# Substitutions in a minibinder against a Thermoprotei nucleotidyl transferase domain

The target is a polymerase nucleotidyl transferase domain-containing protein from Thermoprotei, possibly just one domain of it.

Target sequence: MGETTAEESWHRIVERVASKLAEALEVEAIIVFGSWARSGGGEWSDVDILVISDNVEDIDILERFKLTAEYRSLGADIFVYTFKELANMLEKGNPLAISALVEGVPVRNSERVKKLAEKAKKRYIRKRRVWIDLYRVKLDNST

Starting binder: MADDEILERILEILKKDPKEGKKLLYAFPGPDPEEWEEVMEAMDDLEELMEKVERFAEEYRRRRRQ

All structures here were computed rather than measured, so every effect on binding is a prediction.

## Round 1: I6->E + K19->A + M40->L

Predicted affinity decreased sharply relative to the starting design. Binder I6, in helix 1, had rested against target I61. K19, in helix 2, had hydrogen-bonded to the backbone of target E43 and touched W44, while M40, in helix 3, had met target W36. The variant could not be placed reliably, though burying a glutamate against isoleucine would plausibly be costly.

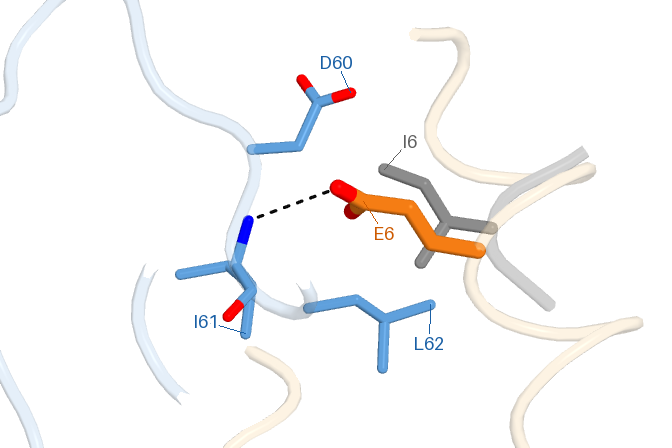
I6->E near target D60, I61 and L62, with the old side chain gray, the new one orange and target residues blue. These views use one predicted model apiece and draw its polar contacts as dashes; the discussion ignores those that don't recur across predictions.

## Round 2: I6->M + K22->A + P29->D

This combination decreased predicted affinity and left the binding geometry uncertain. Binder I6 had contacted target I61, K22 in helix 2 had leaned on target W44, and the loop residue P29 had sat against target M89. Aspartate would replace a rigid, nonpolar ring with a charge, although its effect was not isolated.

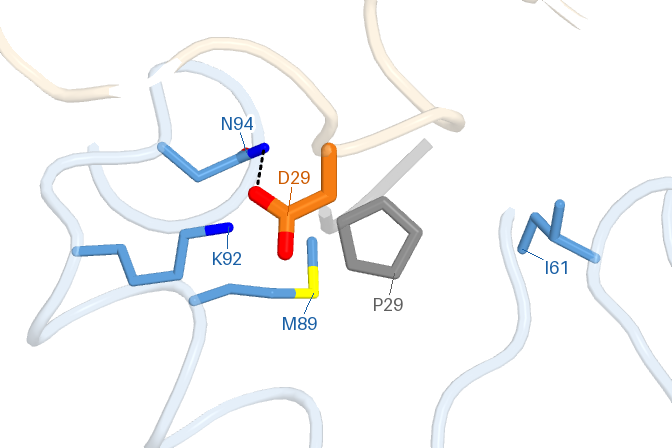
P29->D with target I61, M89, K92 and N94.

## Round 3: R9->P + K19->Q + L24->V

Predicted affinity decreased, and no dependable pose emerged. Binder R9 in helix 1 and L24 in helix 2 had both covered target L62, with L24 also reaching F65; K19 had bonded to the target E43 backbone. Proline may have disrupted helix 1, and the shorter valine may have left the hydrophobic patch underfilled.

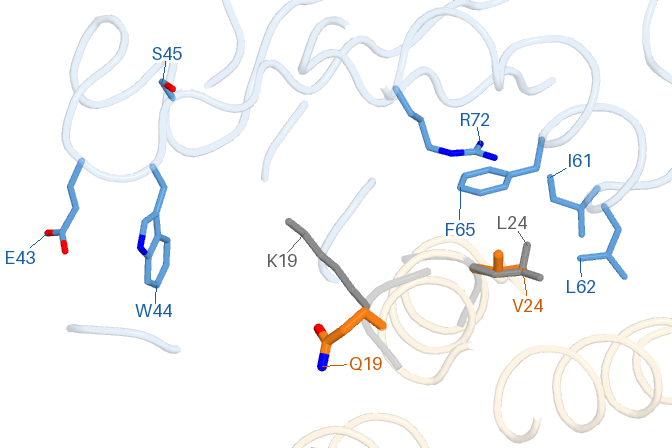
L24->V and K19->Q with target E43, W44, L62, F65 and neighbors.

## Round 4: I6->L + K23->Y + Y26->V

A large decrease in predicted affinity followed, without a credible binding mode. In binder helix 2, K23 had lain along target W44 and F65 and formed a salt bridge with D77, while Y26 had contacted target W36, P95 and L96. Tyrosine could not supply that salt bridge, and valine offered less surface than a ring. I6->L was the mildest change chemically.

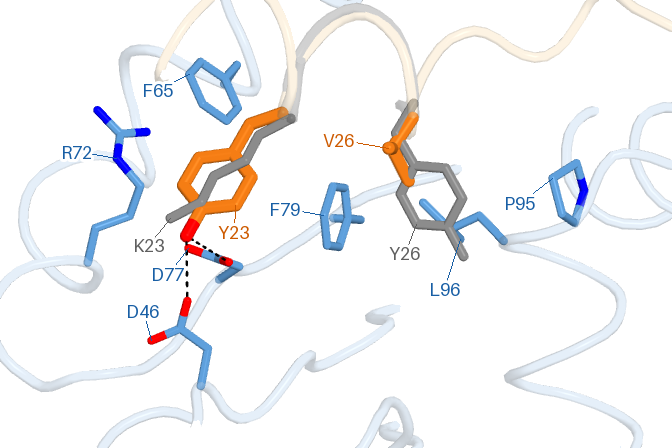
K23->Y and Y26->V with target F65, D77, P95, L96 and neighbors.

## Round 5: P33->R

Predicted affinity increased, making this variant the current lead. Binder P33, at the start of helix 3, had touched only target K92. Arginine kept that contact, added a backbone-to-backbone hydrogen bond to it, and reached target D133 and R136. It formed a salt bridge with D133 and hydrogen bonds to target Y124 and the E91 backbone.

The long side chain and its multiple donors apparently suited this polar site well enough to outweigh nearby positive charges on target R123 and R136, and the loss of binder D44's salt bridge to target R129.

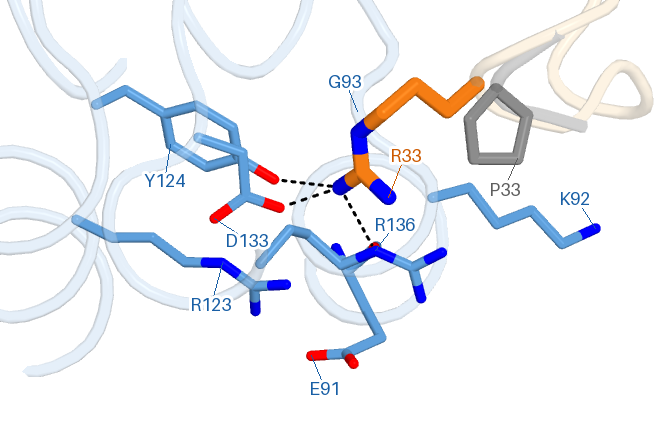
P33->R with target E91, K92, R123, Y124, D133 and R136.

## Round 6: Y26->L + F28->H + R33->Q

Against the new lead, predicted affinity decreased. Binder Q33 still hydrogen-bonded to target K92 and D133, but lost the salt bridge and the bonds to target E91 and Y124, a likely contributor. L26 exchanged tyrosine's contacts with target S35, W36 and L96 for a backbone hydrogen bond to N94. Binder loop position 28 only grazed the target with either residue.

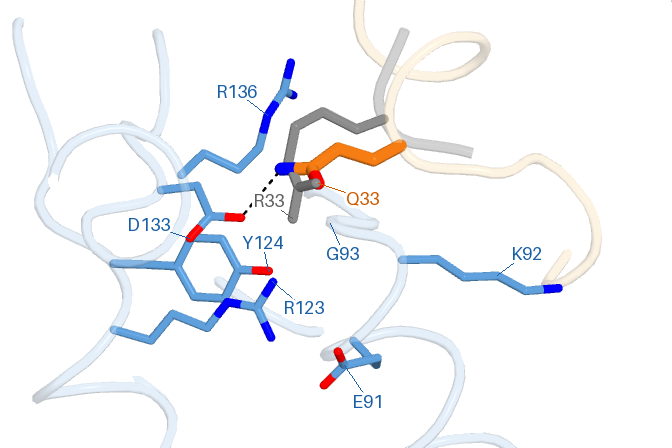
R33->Q with target E91, K92, Y124, D133 and neighbors.

## Round 7: A27->I

This single substitution caused a steep decrease in predicted affinity. Binder A27, at the end of helix 2, had fitted against target F79 while making a backbone hydrogen bond to Y81, both strand residues. The variant had no trustworthy pose. Such a close backbone approach probably left no room for a branched side chain.

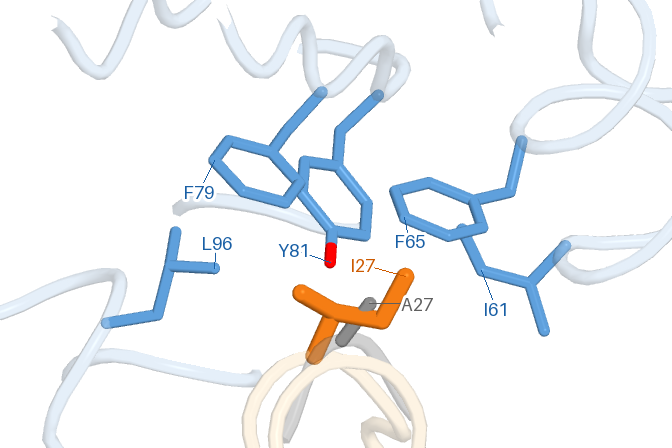
A27->I with target I61, F65, F79, Y81 and L96.

## Round 8: K19->I

Predicted affinity was essentially unchanged, so the current lead stayed. Binder K19 had contacted target E43, whereas isoleucine merely brushed target W44. The salt bridge between binder D44 and target R129 also returned. Lysine appeared dispensable here, suggesting that the other substitutions mattered more in rounds 1 and 3.

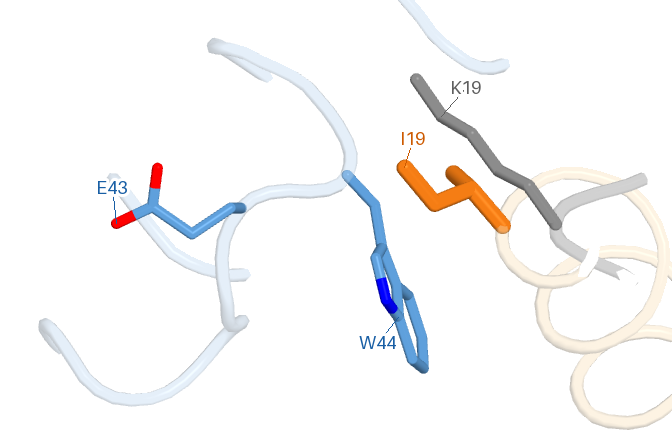
K19->I with target E43 and W44.

## Round 9: I10->V + E20->K + K23->P

Predicted affinity decreased heavily, and the variant found no convincing placement. Binder I10, in helix 1, had only skimmed target L62. In helix 2, however, E20 and K23 had flanked target F65 and paired with target R72 and D77, respectively. Lysine would face a like charge, while proline would remove the other salt bridge and probably distort the helix.

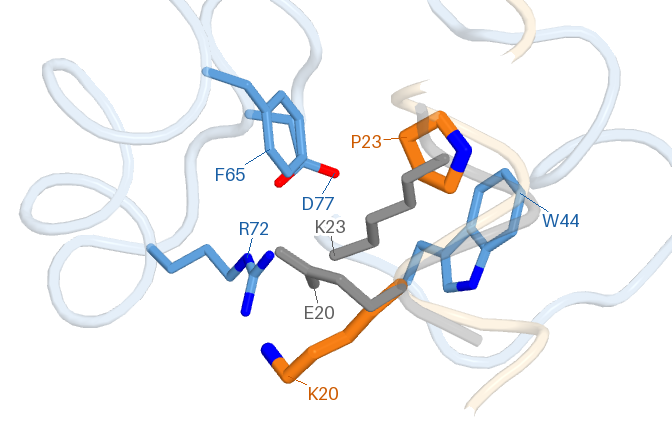
K23->P and E20->K, laid onto the earlier design's pose, with target W44, F65, R72 and D77.

## Round 10: E20->Y + R33->T + W36->A

The result was a large decrease in predicted affinity, with the pose unresolved. These substitutions removed the charges that binder E20 and R33 had paired with target R72 and D133. They also deleted the ring of binder W36, in helix 3, which had covered target N94 and P95. Any of these losses could have mattered.

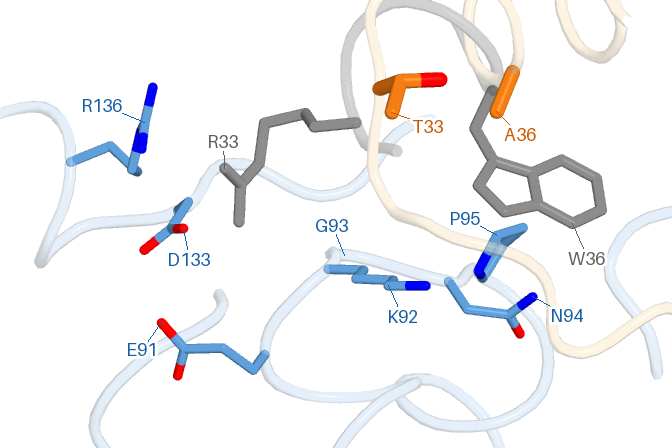
R33->T and W36->A, laid onto the earlier design's pose, with target K92, N94, P95, D133 and neighbors.

## Round 11: M40->N

Predicted affinity decreased drastically, and the complex could not be modeled with confidence. Binder M40 had made only glancing contact with target P95 in the current lead, too little to explain this. Asparagine is polar and a poor helix former, so it may have unsettled helix 3.

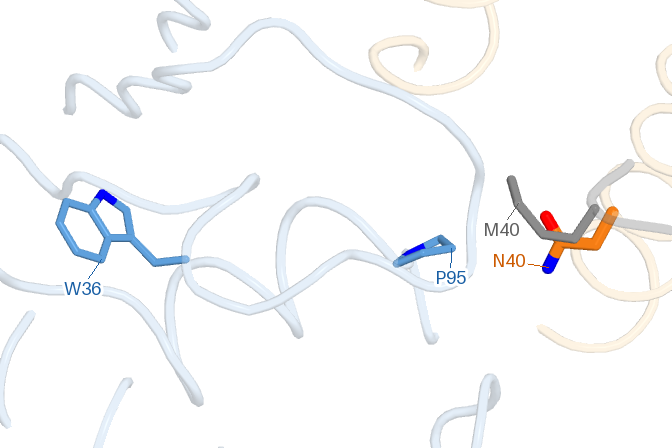
M40->N with target W36 and P95.

## Round 12: E34->A

There was no appreciable change in predicted affinity, and the substitution was not kept. Neither residue at this position in binder helix 3 made a persistent contact with the target, which fit the neutral result.

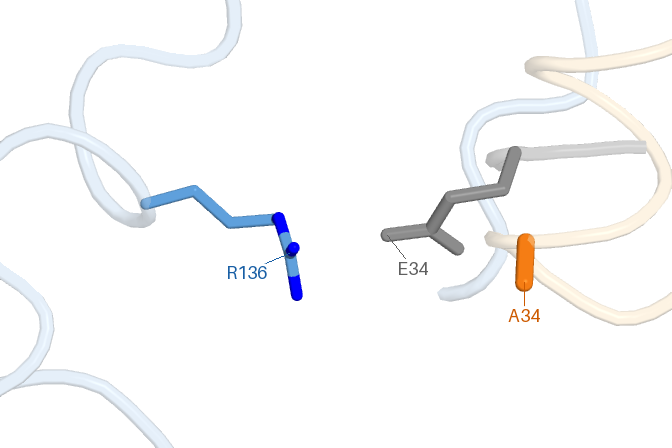
E34->A with target R136.

## Round 13: P31->A

Predicted affinity held about level, leaving the current lead in place. Proline and alanine both just grazed target K92 from the binder loop preceding helix 3. The loop apparently did not need proline's rigidity at this position.

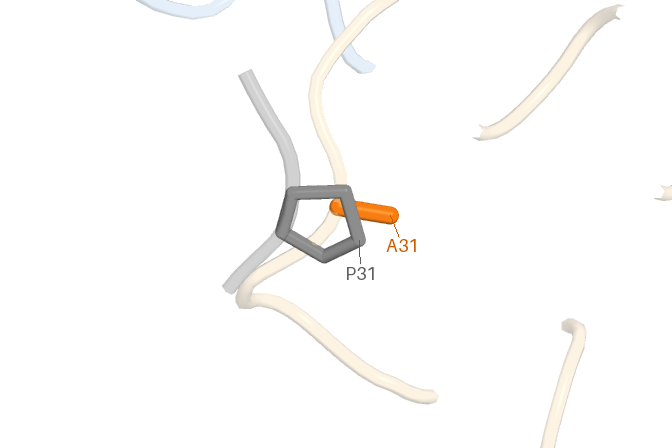
P31->A, with no target residue close enough to be drawn.

## Round 14: Y26->F + P31->L + M43->I

Predicted affinity increased greatly, and all three substitutions joined R33 in the current lead. Binder Y26 had contacted target S35, W36 and L96; F26, lacking the hydroxyl, instead made a backbone hydrogen bond to target N94. L31 remained marginal to target K92, and position 43 in binder helix 3 had no steady target contact before or after. Binder D44 regained its salt bridge with target R129.

The contacts did not readily explain the gain, since the N94 bond had also appeared in round 6 and the salt bridge in round 8. Better packing within the binder was possible, but no substitution could be credited alone.

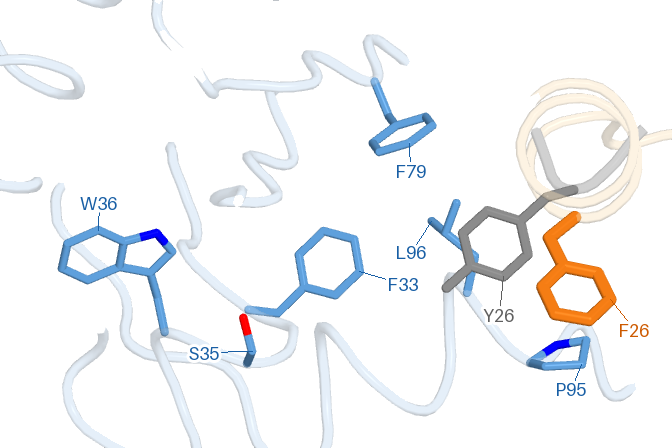
Y26->F with target S35, W36, F79, P95, L96 and F33.

## Round 15: P29->F + R33->P + W36->F

Compared with that lead, predicted affinity decreased sharply, and no reliable pose remained. Proline could not reproduce binder R33's polar network around target D133. Phenylalanine was also bulkier than binder P29, which had met target M89, and smaller than binder W36, which had covered target N94 and P95. Both fits may have suffered.

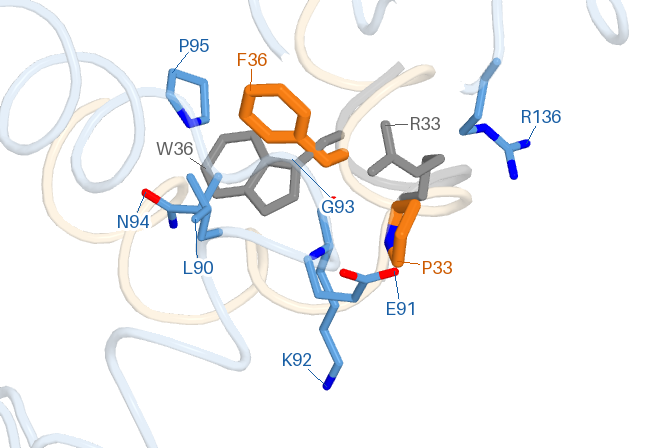
R33->P and W36->F, laid onto the earlier design's pose, with target E91, K92, N94, P95 and neighbors.

## Round 16: I6->R + K23->T + D32->P

Predicted affinity decreased. Binder R6 preserved the contact with target L62 and gained a salt bridge to D60. T23 touched target F65 and F79 but gave up lysine's salt bridge to D77, while binder loop position 32 stayed peripheral to target K92. Binder L24 also lost target L62, and binder R9 approached the like-charged target K66. The new ion pair seemingly could not offset these changes.

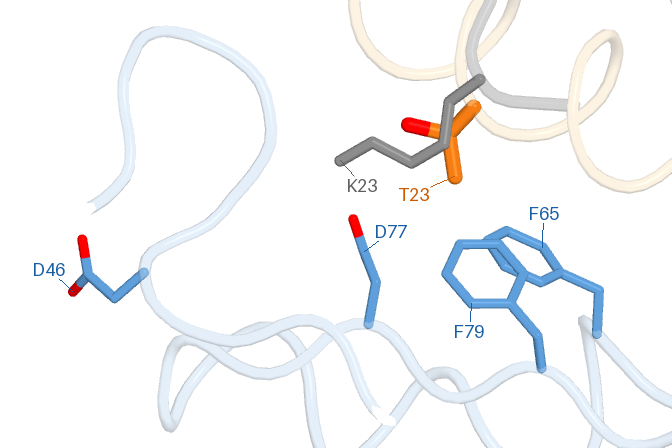
K23->T with target D46, F65, D77 and F79.

## Round 17: P29->M

This substitution alone produced a large decrease in predicted affinity. Binder P29's contact with target M89 vanished, and methionine only brushed target N94. Binder I6 lost target L62, and F26 and R33 lost their bonds to target N94 and the E91 backbone. New contacts from binder E20, F28 and L31 to target F65, I61 and Y81 did not compensate. Proline probably held the loop in a shape that aligned the surrounding interface.

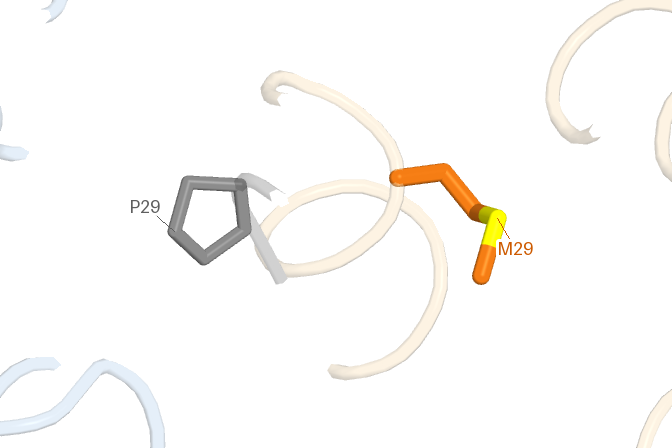
P29->M, with the old binder laid onto the new pose and no target residue close enough to be drawn.

## Round 18: M1->P + R9->E + R65->Q

Predicted affinity decreased steeply, although local contacts changed little. The binder's N-terminal P1 sat closer against target D60, E9 retained arginine's contact with target L62, and position 65 in binder helix 4 still had no steady target contact. Farther away, binder F26 traded its bond to target N94 for contact with F79. Binder R33 left target K92 and switched its backbone partner from target E91 to W131. The contacts did not reveal which substitution caused this shift.

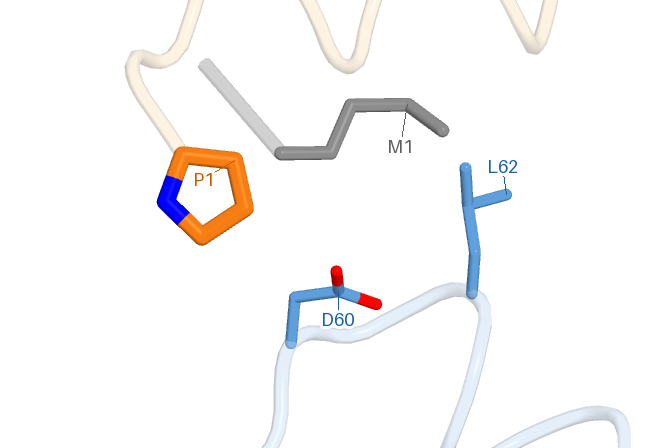
M1->P with target D60 and L62.

## Round 19: L24->P + M40->Q + D44->E

A large decrease in predicted affinity came with an indeterminate pose. Binder L24 had covered target L62 and F65, M40 had skimmed target P95, R129 and V130, and the loop residue D44 had paired with target R129. Proline likely damaged both helix 2 and its hydrophobic contact. Glutamine made position 40 polar, as in round 11, whereas glutamate preserved position 44's charge.

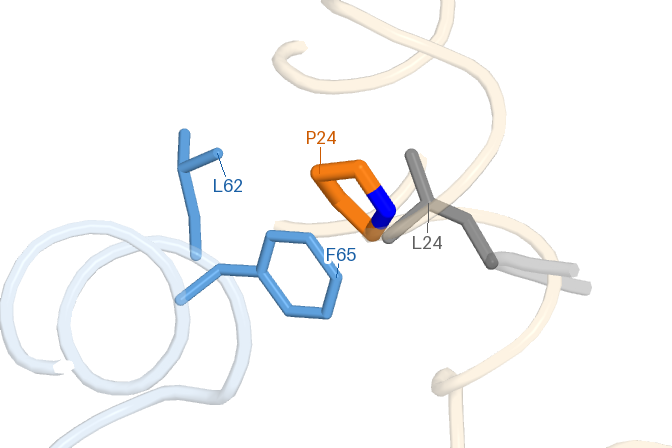
L24->P with target L62 and F65.

## What the predictions favor

The best design came from round 14 and carried Y26->F + P31->L + P33->R + M43->I. Its modeled interface was confident, and its predicted affinity was far above the starting design's.

Final binder: MADDEILERILEILKKDPKEGKKLLFAFPGLDREEWEEVMEAIDDLEELMEKVERFAEEYRRRRRQ

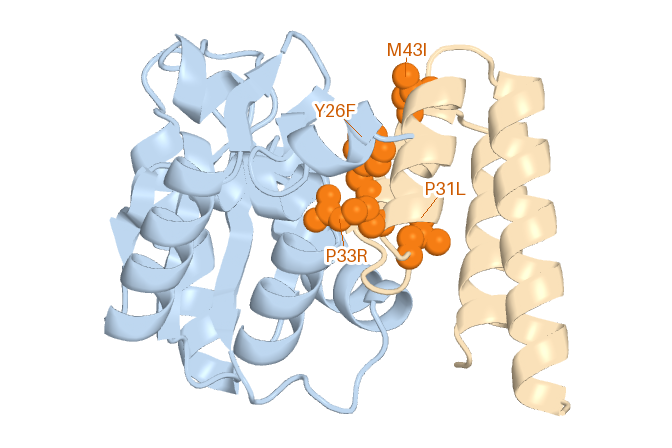
The final complex, with the target pale blue, the binder pale orange and side chains that differ from the start as orange spheres.

The clearest preferences came from single substitutions. At binder position 33, the predictions favored arginine, reaching target D133, Y124 and the E91 backbone. They also favored small A27 against target F79 and Y81, rigid P29 beside target M89, and methionine over asparagine at binder position 40.

Combined substitutions gave less direct support for hydrophobic binder L24 on target L62 and F65, and for the large ring of binder W36 over target N94 and P95. The same held for acidic binder E20 opposite target R72 and basic binder K23 opposite target D77. Binder I6 and R9 added cover over target L62, and F26, L31 and I43 were supported only as a set.

Binder positions 19, 31 and 34 tolerated the single changes tried. The predictions argued against bulk at position 27, replacing P29, losing the salt bridges at 20, 23 and 33, and putting proline within helices 1 and 2.